# Minibinder designs against a Bacillus cereus group acyl carrier protein

The target was an acyl carrier protein from the Bacillus cereus group.

Target sequence: MNSIISEKISYKEVQEVLIAVIKKETYLDEVKLDSTLQNLDIDSLLFAEILVNVQNEFDQDIEIEKYLAKEVSSPTVKNVVEALYKALNV

Starting binder, the first reference: MKEEEKERRKERRKKIFNYIIRLLGIDDPNNYEVEFKLFKIYKKFVKKIKESGEEVDDEEIEEILKEIVKEVQ

Predicted structure:
Amino acid sequence: MNSIISEKISYKEVQEVLIAVIKKETYLDEVKLDSTLQNLDIDSLLFAEILVNVQNEFDQDIEIEKYLAKEVSSPTVKNVVEALYKALNV
Amino acid sequence: MKEEEKERRKERRKKIFNYIIRLLGIDDPNNYEVEFKLFKIYKKFVKKIKESGEEVDDEEIEEILKEIVKEVQ
Repeated sequence: MNSIISEKISYKEVQEVLIAVIKKETYLDEVKLDSTLQNLDIDSLLFAEILVNVQNEFDQDIEIEKYLAKEVSSPTVKNVVEALYKALNV
Repeated sequence: MKEEEKERRKERRKKIFNYIIRLLGIDDPNNYEVEFKLFKIYKKFVKKIKESGEEVDDEEIEEILKEIVKEVQ
């Protein structure tokens, strides 16, 4: 992959990539932004796999932990998109 | 697509997770700080497996996990 990676990745692109990866990994046809990871049967191990796939799509290591609310037991897909967006556009 | 494949992947994830718990000597895997450490180790493991591009048998899995645990500690 020889293309120049832009450091400004749009919110829409982050959302589209995350949803596509979740669909692939969970075998679901639809993934709504207001669904929690728990509702989608995504435990912490599967979440780690999803994050690796997202990192590969953007060719960057992503430390999402800094941007997720620590006191929320199960974030929504929207929460993950927001955290990814922040992590990718520091 | 197949429910069997989804279950097989889930069982493999549980096996690897349990092995990491044993390597770290963890008595209480539900501890919050332990959960974050396990998440980081598992993420590194998945990344290494994807980079190899090949299927890894149980002995290779153990070796890779031992390396990662050393790096994190």

All structures and effects on binding described here were computed, not measured.

1. Arg9 to Tyr, Tyr42 to Met, Val46 to Asn and Lys50 to Tyr together were expected to reduce affinity greatly. The mutant could not be placed reliably on the target. It gave up Arg9's salt bridges to target Glu25 and Glu49 and Val46's hydrophobic contact with target Val52, but no single change could be blamed.

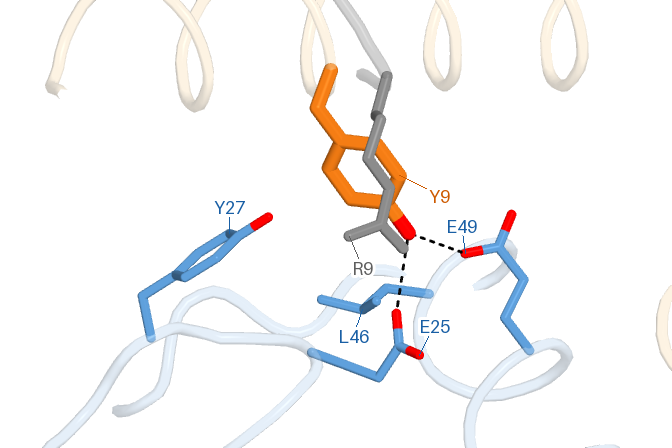
Arg9 to Tyr near target Glu25, Tyr27 and Glu49, with the old side chain gray, the new one orange and target residues blue. In every panel, a dashed line is a polar contact in that particular model; the discussion ignores those that don't recur across predictions.

2. With Lys10 to Thr, Phe39 to Asn, Tyr42 to Phe and Lys50 to Trp, the modelled interaction got much weaker. No dependable binding arrangement emerged. Phe39, in the binder's second helix, had rested against target Phe47, Ala48, Leu51 and Glu65, a largely nonpolar patch that a small amide would probably cover poorly.

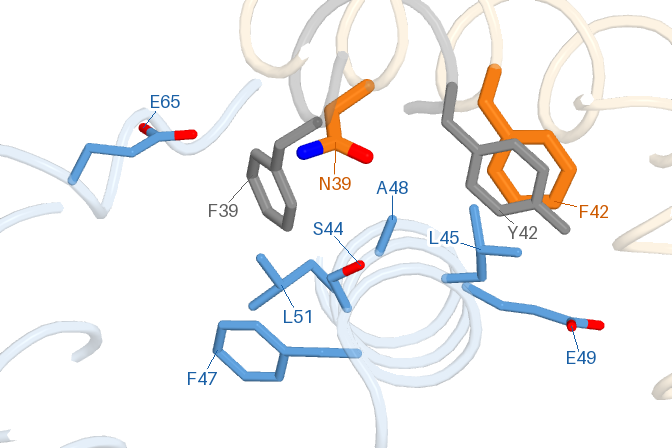
Tyr42 to Phe and Phe39 to Asn near target Leu45, Phe47, Ala48, Glu49 and Leu51.

3. Glu5 to Phe with Phe39 to Glu was also expected to reduce affinity sharply, and left the complex uncertain. Glu5 had only grazed target Tyr27, so the likelier cause was at binder position 39, where a negative charge would face hydrophobic residues and the target's own Glu65.

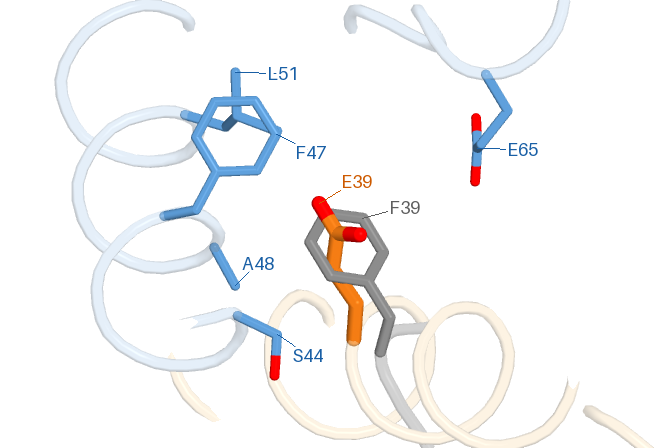
Phe39 to Glu near target Phe47, Ala48, Leu51 and Glu65.

4. Ile16 to Val and Leu38 to Phe weakened the modelled interaction. Neither original residue had touched the target consistently, and the mutant's placement was unreliable, so the contacts offered no explanation.

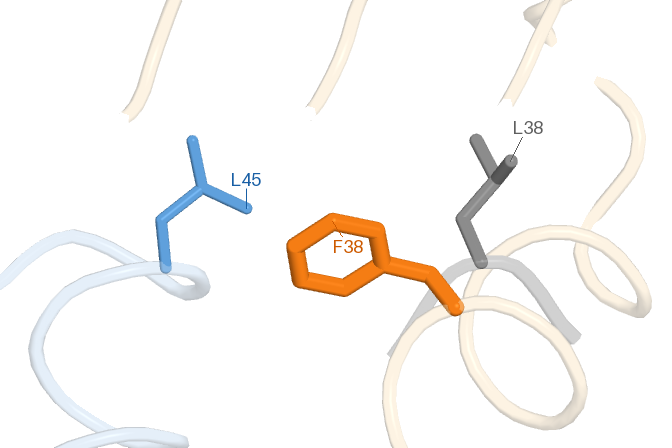
Leu38 to Phe near target Leu45.

5. Met1 to Trp with Lys50 to Met left predicted affinity about the same, and the reference stayed. The binder's first residue made no lasting contact in either form. Met50 kept the contact with target Val52 and lay against target Asn53 instead of hydrogen bonding to it, suggesting that this bond was dispensable.

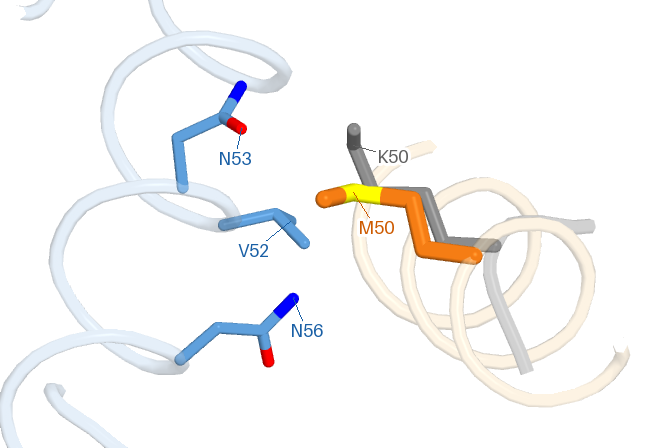
Lys50 to Met near target Val52, Asn53 and Asn56.

6. Leu38 to Phe alone was expected to reduce affinity. The binding arrangement again became uncertain, although Leu38 had no regular partner on the target. This change could therefore have accounted for the loss in mutant 4.

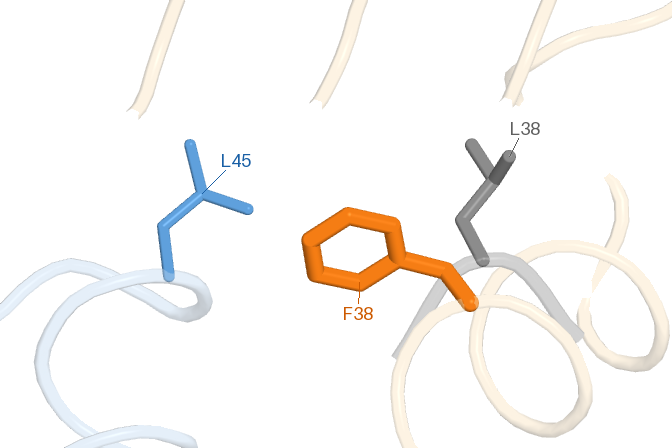
Leu38 to Phe near target Leu45.

7. Tyr42 to Gly strengthened the modelled interaction and became the reference. The tyrosine had covered target Leu45, Ala48 and Glu49 and hydrogen bonded to Glu49, whereas glycine only brushed the first two. Binder Phe17 also lost its packing against target Leu45. However, binder Lys10 and Arg13 gained salt bridges to target Asp41 and Asp43, respectively. Removing the ring may have let the first helix settle closer to this acidic loop.

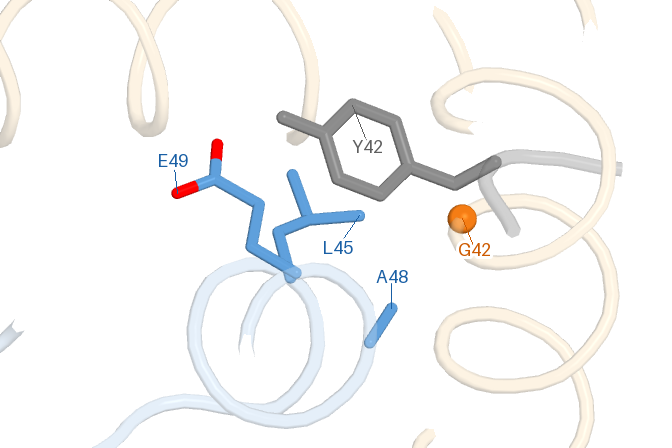
Tyr42 to Gly near target Leu45, Ala48 and Glu49.

8. Glu35 to Gln with Leu38 to Phe was expected to reduce affinity. Gln35 turned a marginal contact with target Ser44 into a hydrogen bond, while Phe38, like the leucine, only skimmed target Ser44 and Leu45. These contacts did not explain the loss, though it echoed mutant 6.

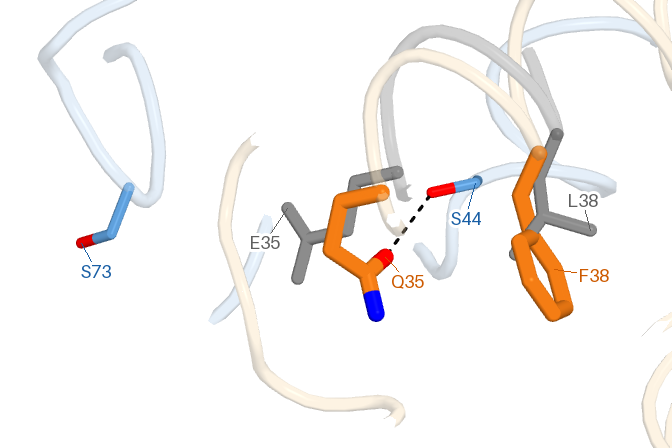
Glu35 to Gln and Leu38 to Phe near target Ser44 and Ser73.

9. The modelled interaction got stronger with Glu35 to Trp and Lys50 to Gln, and both were kept. Where glutamate had hardly reached target Ser44, the indole lay against target Leu37, Ser44 and Phe47, plausibly burying more hydrophobic surface. Gln50 left target Val52 but hydrogen bonded to Asn56 as well as Asn53. Binder Lys43 gained contact with target Leu51 and lost its backbone hydrogen bond to target Ile62. Neither change was tested alone.

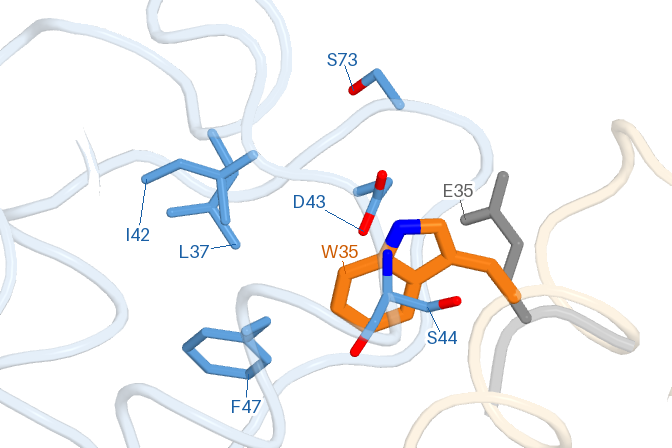
Glu35 to Trp near target Leu37, Ser44 and Phe47.

10. Phe17 to Arg and Phe36 to Met were expected to enhance affinity, giving a new reference. The contacts did not show why: Arg17 remained at the fringe of target Leu45, and Met36 leaned on target Glu65 as the phenylalanine had. Neither position seemed to need an aromatic ring.

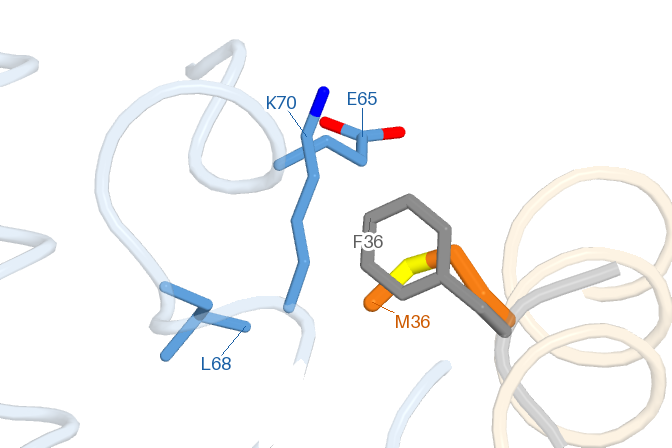
Phe36 to Met near target Glu65, Leu68 and Lys70.

11. Combining Lys6 to Gly, Arg9 to Lys, Phe45 to Tyr and Ile61 to Ser made the modelled interaction weaker. Gly6 retained little of the contact with target Tyr27. Lys9 lost the salt bridges to target Glu25 and Glu49 and the hydrogen bond to Tyr27, suggesting that charge alone could not replace arginine's reach and branched head. Binder Arg13 also lost its salt bridge to target Asp43. Binder positions 45 and 61 stayed out of the interface.

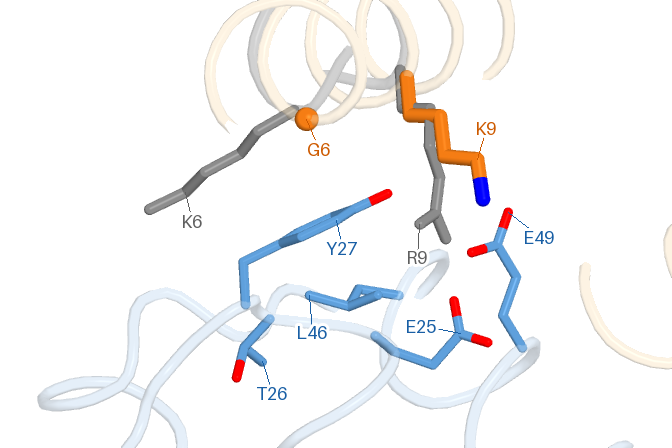
Arg9 to Lys and Lys6 to Gly near target Glu25, Tyr27 and Glu49.

12. Val46 to Leu was expected to reduce affinity. Leucine added target Ala48 to valine's partners, Glu49 and Val52, but binder Lys43 and Lys47 both came away from Val52, and Lys43 from Ala48. The larger side chain may have crowded its neighbors, at a cost that new contacts, including a salt bridge from binder Arg13 to target Glu49, did not repay.

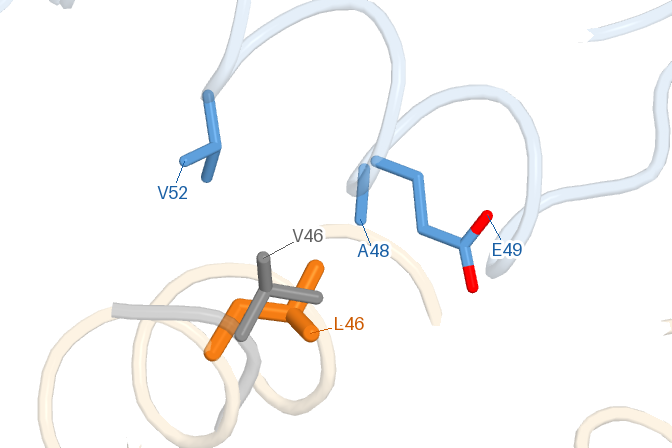
Val46 to Leu near target Ala48, Glu49 and Val52.

13. Lys6 to Met with Ile20 to Tyr weakened the modelled interaction greatly. Met6 still lay against target Tyr27, but Tyr20 lost isoleucine's light contact with target Leu45. The salt bridges from binder Lys10 and Arg13 to target Asp41 and Asp43 disappeared, as did binder Tyr32's contact with target Lys70. Such scattered losses suggested that the binder had shifted.

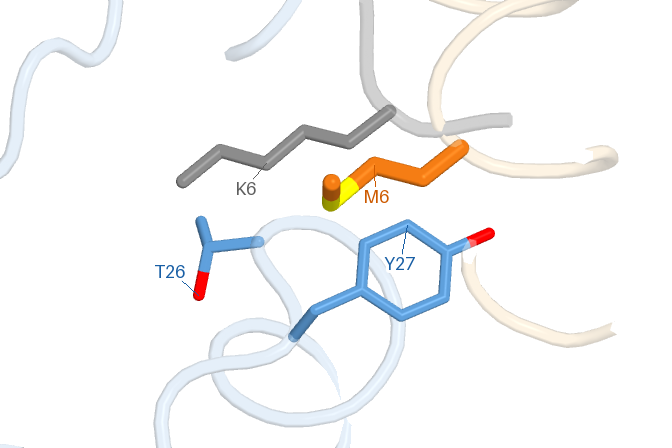
Lys6 to Met near target Thr26 and Tyr27.

14. Glu5 to Tyr and Lys6 to Asn were expected to reduce affinity. Both new residues packed against target Tyr27, which Glu5 had scarcely reached, but binder Arg9 lost its hydrogen bond to that tyrosine. The extra packing may have come at the expense of a more useful polar contact.

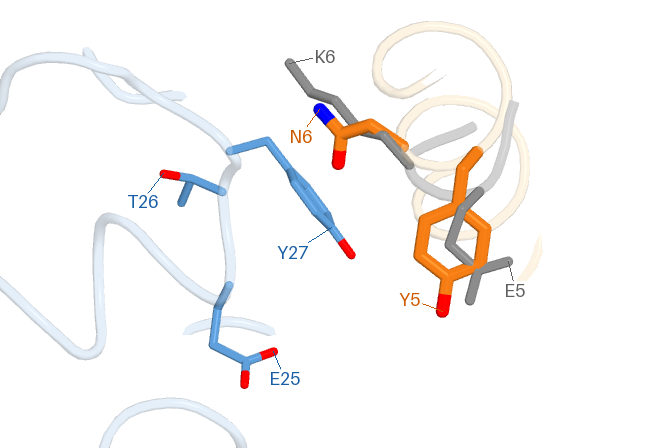
Lys6 to Asn and Glu5 to Tyr near target Glu25, Thr26 and Tyr27.

15. Asn30 to Glu, Tyr32 to Trp, Leu38 to Phe and Phe45 to Tyr strengthened the modelled interaction, and all entered the reference. Trp32 extended tyrosine's contact with target Lys70 to Leu68 and Pro75, making it the likeliest contributor, though it was not isolated. Glu30 and Tyr45 had no consistent target partners. Phe38 remained marginal, and its earlier penalty was either absent or outweighed. Binder Arg13 switched its salt bridge from target Asp43 to Glu49, binder Lys10 released target Asp41, and binder Lys43 regained its bond to the backbone of target Ile62.

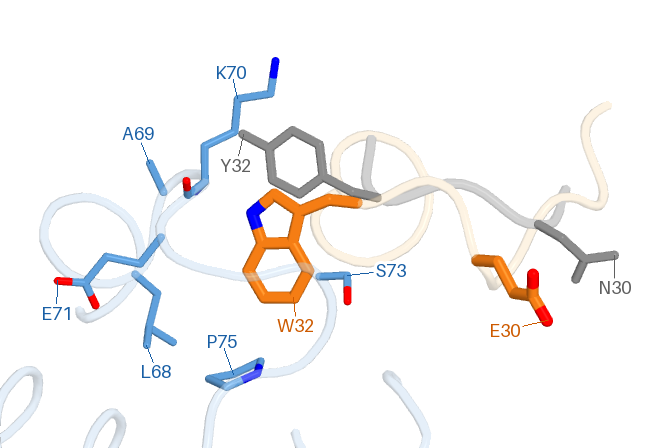
Tyr32 to Trp and Asn30 to Glu, with target Leu68, Lys70 and Pro75.

16. A large drop in affinity was predicted for Glu5 to Arg, Phe38 to Tyr, Phe39 to Trp and Lys43 to Arg. Binder positions 5 and 38 stayed peripheral, and Trp39 added target Ser44 to phenylalanine's contacts. Arg43 kept its links to target Ile62 and Glu65 but traded packing on Leu51 for a hydrogen bond to Gln55, while binder Arg13 stopped packing against target Glu49. Crowding by the larger side chains was possible, but the contacts did not explain so large a loss.

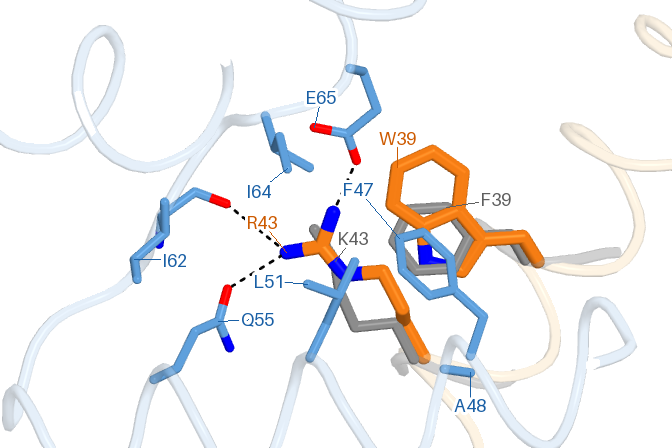
Phe39 to Trp and Lys43 to Arg near target Phe47, Leu51, Gln55, Ile62 and Glu65.

The best design was mutant 15, which also carried the changes from mutants 7, 9 and 10. Its complex was modelled with confidence, and its predicted affinity was far above that of the starting binder.

Final binder: MKEEEKERRKERRKKIRNYIIRLLGIDDPENWEVWMKFFKIGKKYVKKIQESGEEVDDEEIEEILKEIVKEVQ

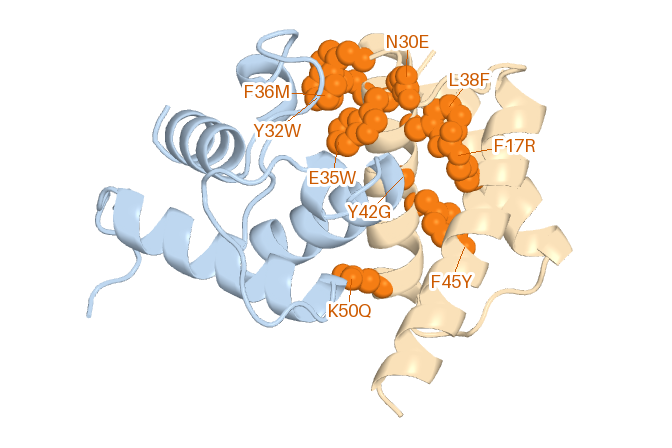
The final complex, with the target pale blue, the binder pale orange and side chains that differ from the start as orange spheres.

Overall, the predictions favored a hydrophobic face on the binder's second helix. Phe39 covered target Phe47, Ala48, Leu51 and Ile64, Trp35 reached target Leu37 and Phe47, and Trp32 lay on target Leu68, Lys70 and Pro75. Smaller residues did better nearby: glycine over tyrosine at binder position 42, and valine over leucine at 46, facing target Val52.

The favored design surrounded this face with basic and polar side chains. Binder Arg9 paired with target Glu25 and Glu49, Arg13 with Glu49, Lys43 with Glu65 and Lys47 with Asp61, while binder Gln50 hydrogen bonded to target Asn56. On the first helix, Lys6 rested on target Tyr27, and Ile16, Arg17 and Ile20 on target Leu45.

The predictions argued against replacing binder Lys6, Arg9 or Phe39, although these were only ever altered alongside other changes. They also disfavored added bulk at binder position 46, and Phe38 on its own. Extra contacts were no guarantee of a stronger modelled interaction, particularly when neighboring residues lost theirs.